# An antibody Fv against an AraC/XylS-type protein

We start with an antibody Fv that sits against a mostly helical surface, making contact chiefly through its heavy-chain loops. Its target is an HTH araC/xylS-type domain-containing protein from *Prauserella muralis*.

The target: MSAMIGKDCGQPAVVLRAVRLMERDPRLGTEKLNALLREAGVGRAVFDDEFALYVGMAPYEYLRVLRLSQVHAELAAARPERTRPEAVARRWGFRYGTAFVRWYSQQFAELPAQTLRG

The starting design: VH: EVQLVESGGGLVQPGRSLRLSCAASGFTFFFYSMHWVRQVPGKGLEWVSGITHDSDEIGYVKSVKGRFTISRDNAKNSLYLQMNSLRAEDTALYYCVKLNKLLPSPPTGLSWGQGTLVTVSS VL: DIQMTQSPSTLSASVGDRVTITCRASQSIGNNLAWYQQKPGKAPKFLIYKASRLRRGTPSRFSGSGDGTEFSLTISSLQPDDFATYYCLELSDVALTFGQGTKVEIK

Numbering runs sequentially along each chain. CDR-H1 lies on a hydrophobic patch, CDR-H2 meets the target's charged Lys7, Arg20 and Glu23, and CDR-H3 follows the target helix bearing Ser69 and His72.

Structures and outcomes alike are computed: a prediction, rather than an assay, settles each ranking. Every round modifies the best design so far, which we call the template, and is compared with it.

## Round 1

We begin with tyrosine in place of heavy-chain Ser105, and the design ranks far lower. This CDR-H3 serine rests against the target's His72 and hydrogen-bonds to it. The variant cannot be placed reliably, so we can only infer that the ring is too bulky here.

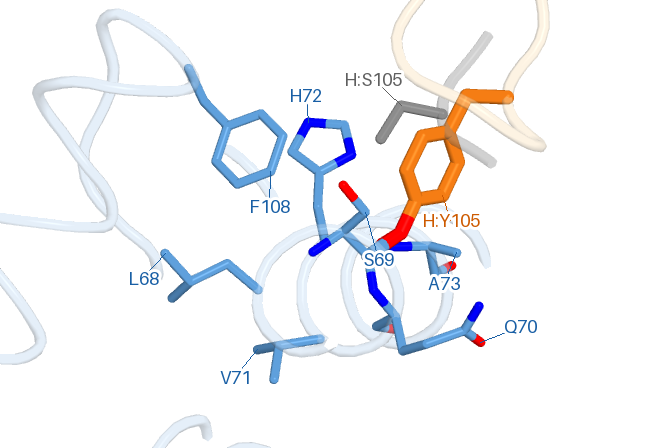
Heavy-chain Ser105 (gray) and its tyrosine replacement (orange), with target residues including Ser69, His72 and Phe108 (blue). Only one of the repeated predictions is pictured each time, with dashes for its possible hydrogen bonds; the discussion ignores those that don't recur across predictions.

## Round 2

With isoleucine in place of heavy-chain Ser105, the design ranks lower. Its position on the target is uncertain, but isoleucine has no hydroxyl to offer the target's His72, and its branched side chain may crowd the helix.

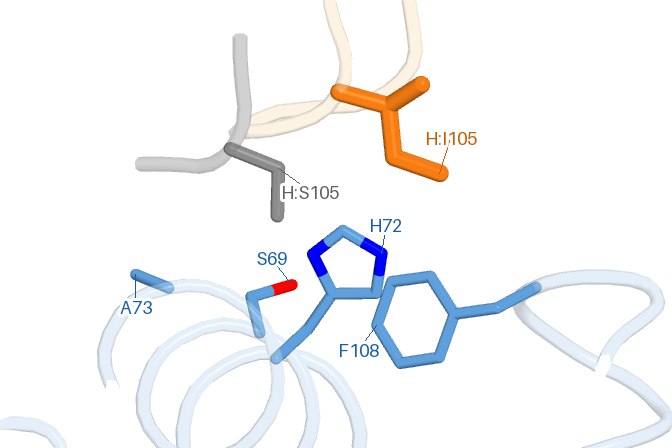
Isoleucine in place of heavy-chain Ser105, with target Ser69, His72, Ala73 and Phe108.

## Round 3

Now we have glutamate in place of both heavy-chain Phe31 and Pro104. The pair ranks far lower. The phenylalanine, in CDR-H1, covers the target's Met57, Tyr62 and Val65, while the CDR-H3 proline meets its Ser69 and Gln70. No dependable arrangement emerges. Burying a charge in the hydrophobic patch is probably costly, though we cannot separate the replacements.

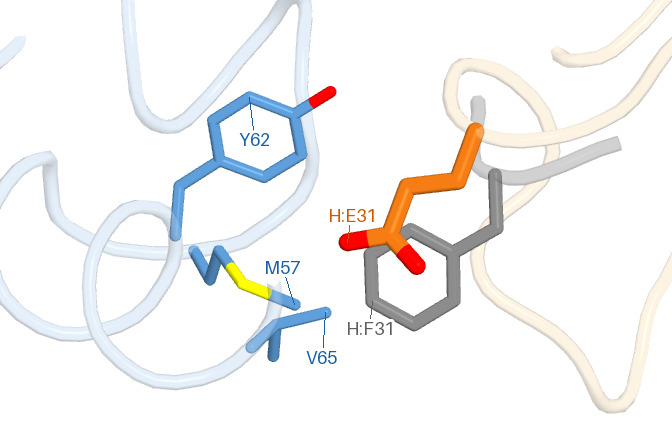
Glutamate in place of heavy-chain Phe31, overlaid on the template's pose, with target Met57, Tyr62 and Val65.

## Round 4

Methionine in place of heavy-chain Leu103 leaves the rank about unchanged. The CDR-H3 leucine makes a backbone hydrogen bond to the target's Ser69, whereas methionine leans on the target's Glu23. The exchange may simply balance out, and we keep leucine.

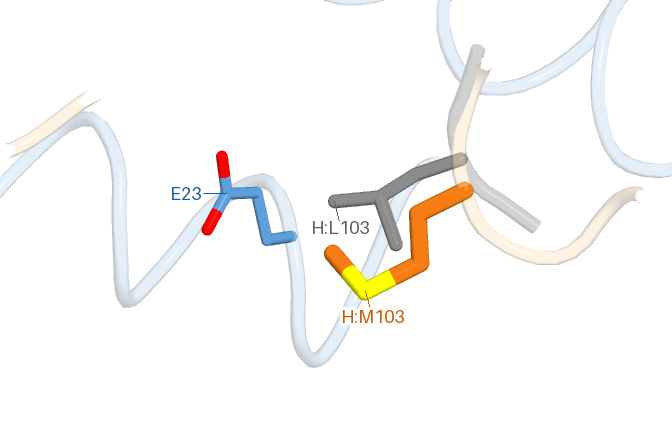
Methionine in place of heavy-chain Leu103, with target Glu23.

## Round 5

Next come leucine in place of heavy-chain Phe30 and glutamate in place of heavy-chain Asp56. Together they rank far lower. The CDR-H1 phenylalanine nestles against the target's Val19, Tyr54 and Val55, and the CDR-H2 aspartate forms salt bridges with its Lys7 and Arg20. The new contacts are unresolved. Hydrophobicity and charge are both preserved, which suggests that shape or reach matters at one or both sites.

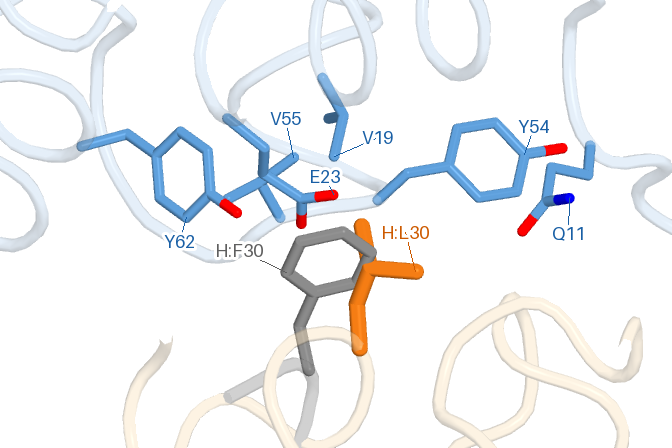
Leucine in place of heavy-chain Phe30, with target Val19, Tyr54, Val55 and Tyr62.

## Round 6

A design with lysine in place of heavy-chain Leu102 ranks far lower. In the template, this CDR-H3 leucine lies against the target's Gln107. The variant's placement is doubtful, but a plausible cost is bringing a charge close to the target's hydrophobic Phe108.

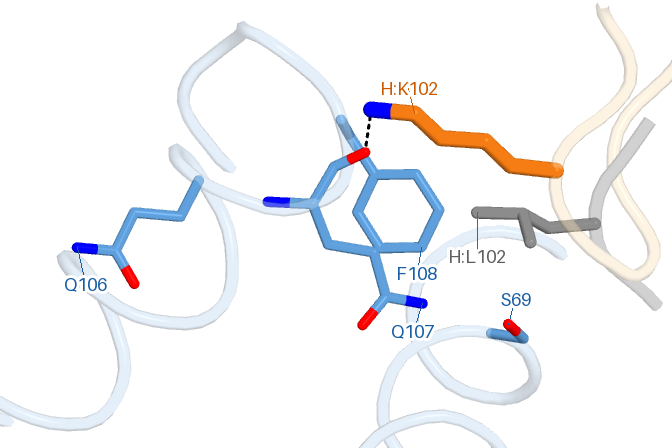
Lysine in place of heavy-chain Leu102, with target Ser69, Gln106, Gln107 and Phe108.

## Round 7

Here we combine tyrosine in place of heavy-chain Phe30 with asparagine in place of heavy-chain Ser105. The result ranks far lower, with no trustworthy structure of the complex. Tyrosine may push a hydroxyl into the patch around the target's Val19, or asparagine may fit poorly against its His72. Either or both could be responsible.

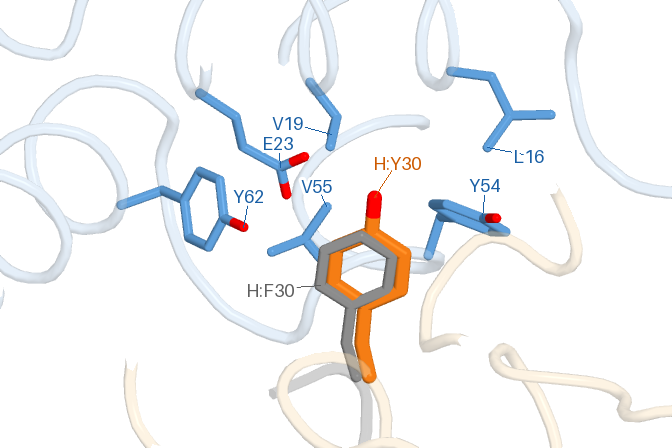
Tyrosine in place of heavy-chain Phe30, overlaid on the template's pose, with target Val19, Tyr54 and Val55.

## Round 8

What about leucine in place of heavy-chain Phe30 alone? It ranks far lower. Although the new geometry is uncertain, leucine presumably cannot match the flat ring's fit against the target's Val19, Tyr54 and Val55. This replacement suffices for a drop like that in round 5, leaving the glutamate's effect there unknown.

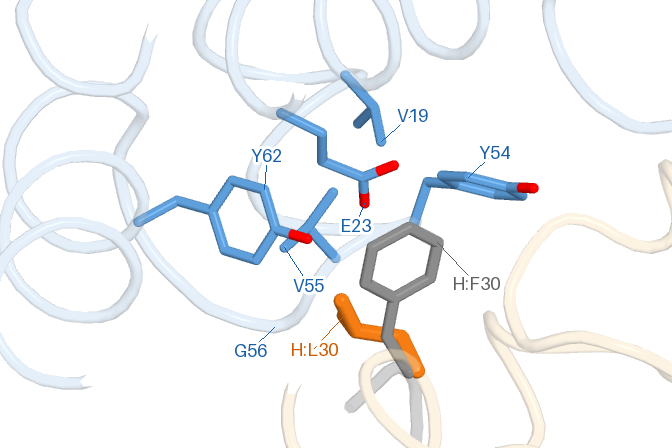
Leucine in place of heavy-chain Phe30, overlaid on the template's pose, with target Val19, Tyr54 and Val55.

## Round 9

With lysine in place of light-chain Arg53, the design ranks about level with the template. This CDR-L2 arginine only grazes the target's Ala76. Lysine hydrogen-bonds to the backbone of the target's Gly118, but heavy-chain Ser105 loses its packing against the target's His72. Gain and loss may cancel, and arginine stays.

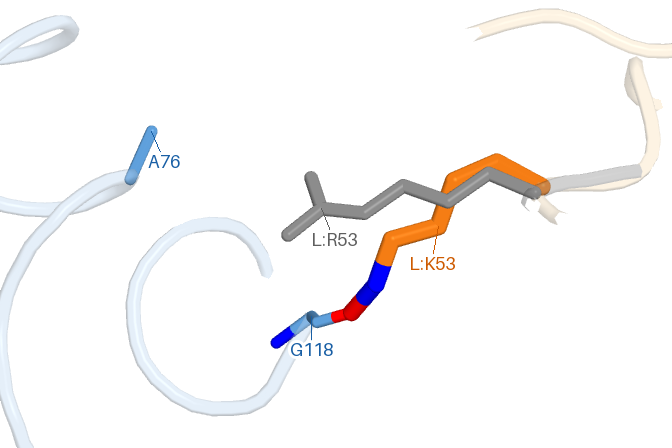
Lysine in place of light-chain Arg53, with target Ala76 and Gly118.

## Round 10

Asparagine in place of heavy-chain Phe31 ranks lower. We cannot read the new contacts with confidence, but a small polar amide seems a poor substitute for a ring spanning the target's Met57, Tyr62 and Val65.

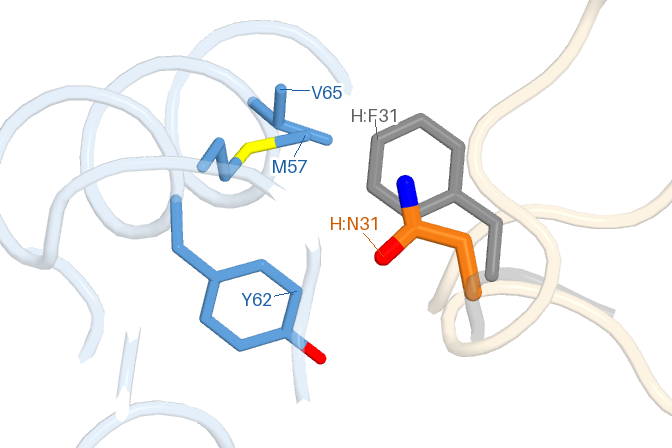
Asparagine in place of heavy-chain Phe31, with target Met57, Tyr62 and Val65.

## Round 11

When we put isoleucine in place of heavy-chain His53, the design ranks far lower. This CDR-H2 histidine hydrogen-bonds to the target's Glu23, which isoleucine's side chain cannot do. The prediction settles on no clear arrangement; leaving that carboxylate without its partner is a likely cause.

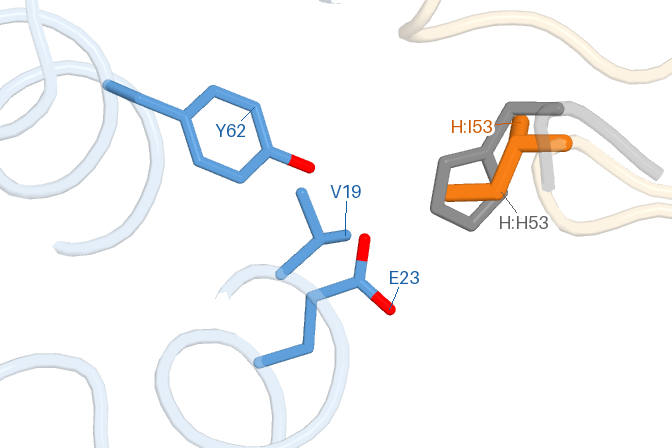
Isoleucine in place of heavy-chain His53, overlaid on the template's pose, with target Val19, Glu23 and Tyr62.

## Round 12

Tryptophan in place of heavy-chain Phe30 ranks far lower. Its contacts are uncertain, but the larger ring may not fit beside the target's Val19, Tyr54 and Val55. Taken with leucine, this suggests that the site needs phenylalanine's particular shape as well as its hydrophobicity.

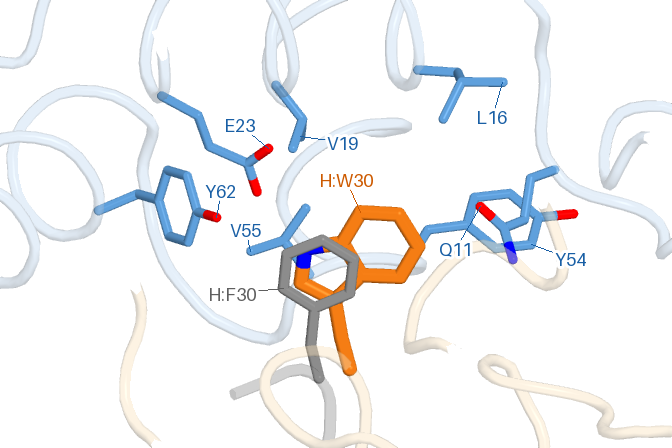
Tryptophan in place of heavy-chain Phe30, with target Leu16, Val19, Tyr54 and Val55.

## Round 13

Now consider isoleucine in place of heavy-chain Phe31. The design ranks lower and has no reliable placement. Since nonpolar isoleucine and polar asparagine both fall short, the target's Met57, Tyr62 and Val65 appear to prefer a broad aromatic face.

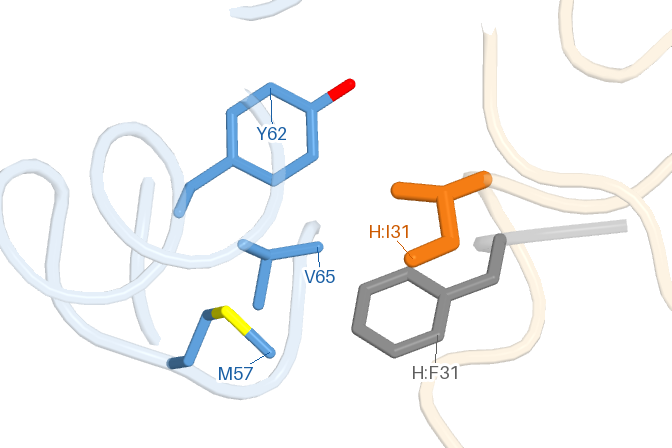
Isoleucine in place of heavy-chain Phe31, with target Met57, Tyr62 and Val65.

## Round 14

With methionine in place of heavy-chain Pro104, the design ranks higher and becomes the template. Methionine lies against the target's Ser69 and Gln70 just as proline does, while heavy-chain Leu103 loses its backbone hydrogen bond to that serine. These contacts do not explain the gain. Perhaps removing proline's constraint lets the loop settle more comfortably.

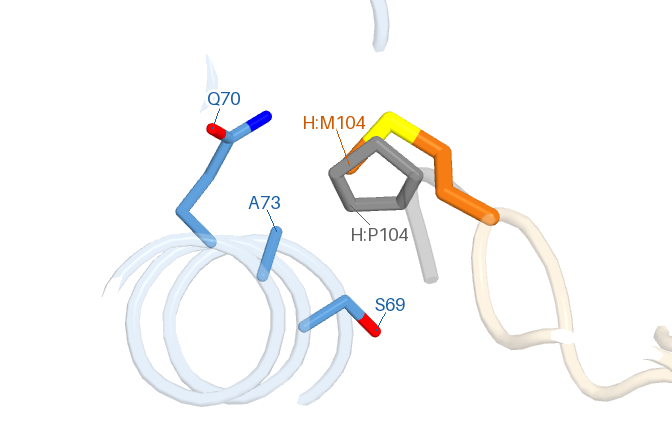
Methionine in place of heavy-chain Pro104, with target Ser69, Gln70 and Ala73.

## Round 15

Next come leucine in place of heavy-chain Asp54 and isoleucine in place of light-chain Leu91. The design ranks far higher, and both replacements enter the template.

The CDR-H2 aspartate forms a salt bridge with the target's Arg20, but also sits near its like-charged Glu23. Leucine instead rests on the target's Leu16 and Val19, plausibly relieving repulsion while burying hydrophobic surface. Elsewhere, heavy-chain Leu102 gains contact with the target's Val65, and heavy-chain Leu103 with the target's Val65 and Leu66.

Light-chain position 91, in CDR-L3, has no consistent contact with the target before or after. The heavy-chain replacement is thus the likelier cause, but neither is tested alone.

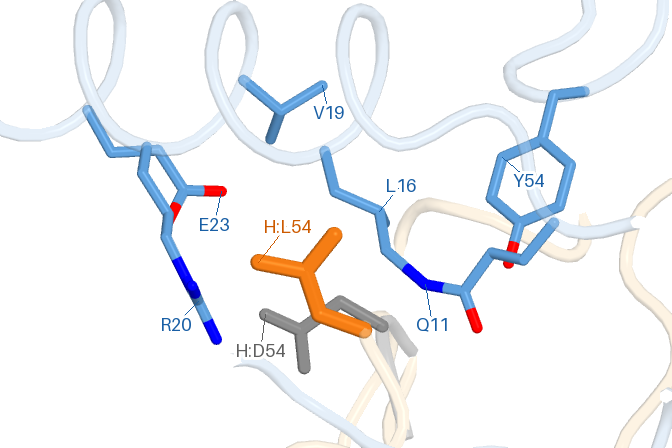
Leucine in place of heavy-chain Asp54, with target Leu16, Val19, Arg20 and Glu23.

## Round 16

Serine in place of heavy-chain Met104 ranks lower. In the current template, methionine reaches across the target's Glu23, Leu66, Ser69 and Gln70, with a backbone hydrogen bond to Ser69. Serine offers only a hydrogen bond to the target's Gln70, and heavy-chain Leu103 loses contact with the target's Tyr62 and Val65. A new salt bridge from light-chain Arg56 to the target's Glu110 apparently cannot repay the lost packing.

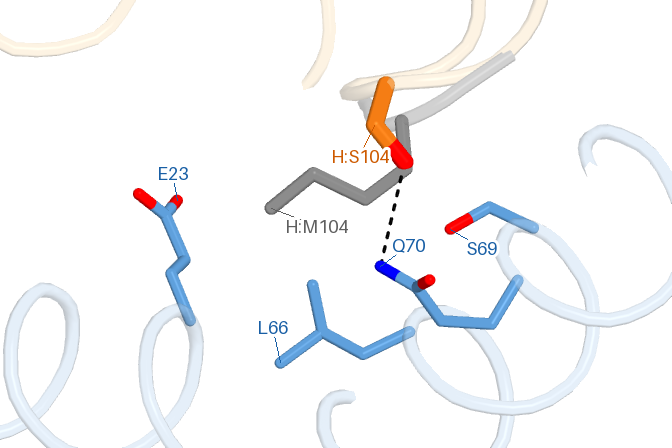
Serine in place of heavy-chain Met104, with target Glu23, Leu66, Ser69 and Gln70.

## Round 17

Here we pair phenylalanine in place of heavy-chain Leu54 with glycine in place of light-chain Arg53. This design ranks far lower. Phenylalanine still meets the target's Leu16 and Val19, but glycine gives up the arginine's contact with the target's Gly118, including a hydrogen bond to its backbone. Heavy-chain Pro106 also leaves the target's His72, while light-chain Arg56 gains a salt bridge to the target's Glu110. The larger ring may shift the binder, or glycine may loosen its edge; we cannot tell which matters.

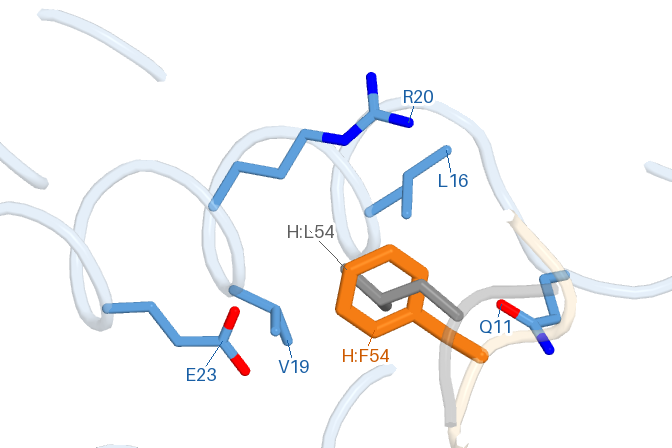
Phenylalanine in place of heavy-chain Leu54, with target Leu16, Val19, Arg20 and Glu23.

## What this target wants

The best design comes from round 15, with methionine in place of heavy-chain Pro104, leucine in place of heavy-chain Asp54 and isoleucine in place of light-chain Leu91. It ranks far higher than the start, and its interface is confidently predicted.

The final design: VH: EVQLVESGGGLVQPGRSLRLSCAASGFTFFFYSMHWVRQVPGKGLEWVSGITHLSDEIGYVKSVKGRFTISRDNAKNSLYLQMNSLRAEDTALYYCVKLNKLLMSPPTGLSWGQGTLVTVSS VL: DIQMTQSPSTLSASVGDRVTITCRASQSIGNNLAWYQQKPGKAPKFLIYKASRLRRGTPSRFSGSGDGTEFSLTISSLQPDDFATYYCLEISDVALTFGQGTKVEIK

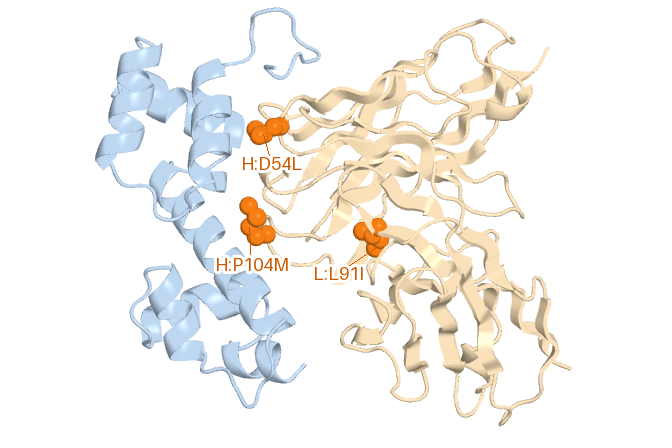
The final complex, with the target pale blue, the binder pale orange and side chains that differ from the start as orange spheres.

The predictions favor a hydrophobic interface carried by the heavy chain. Phenylalanine suits heavy-chain positions 30 and 31, covering the target's Val19, Val55, Met57, Tyr62 and Val65. Heavy-chain Leu102, Leu103 and Met104 supply sizeable nonpolar side chains around the target's Val65 and Leu66. Heavy-chain Leu54 extends this surface to the target's Leu16, though its support comes from a paired replacement.

The favored design also keeps specific polar partners: heavy-chain His53 for the target's Glu23, and small heavy-chain Ser105 for the target's His72. Heavy-chain Asp56 pairs with the target's Arg20 but is never varied alone. Light-chain Arg53 reaches the target's Gly118, and lysine does about as well there in the starting design.

The predictions argue against replacing either CDR-H1 phenylalanine, and against bulk at heavy-chain 105, positive charge at heavy-chain 102, a short polar side chain at heavy-chain 104 or a nonpolar one at heavy-chain 53. On this surface, they appear to favor well-fitted hydrophobic packing over an extra salt bridge.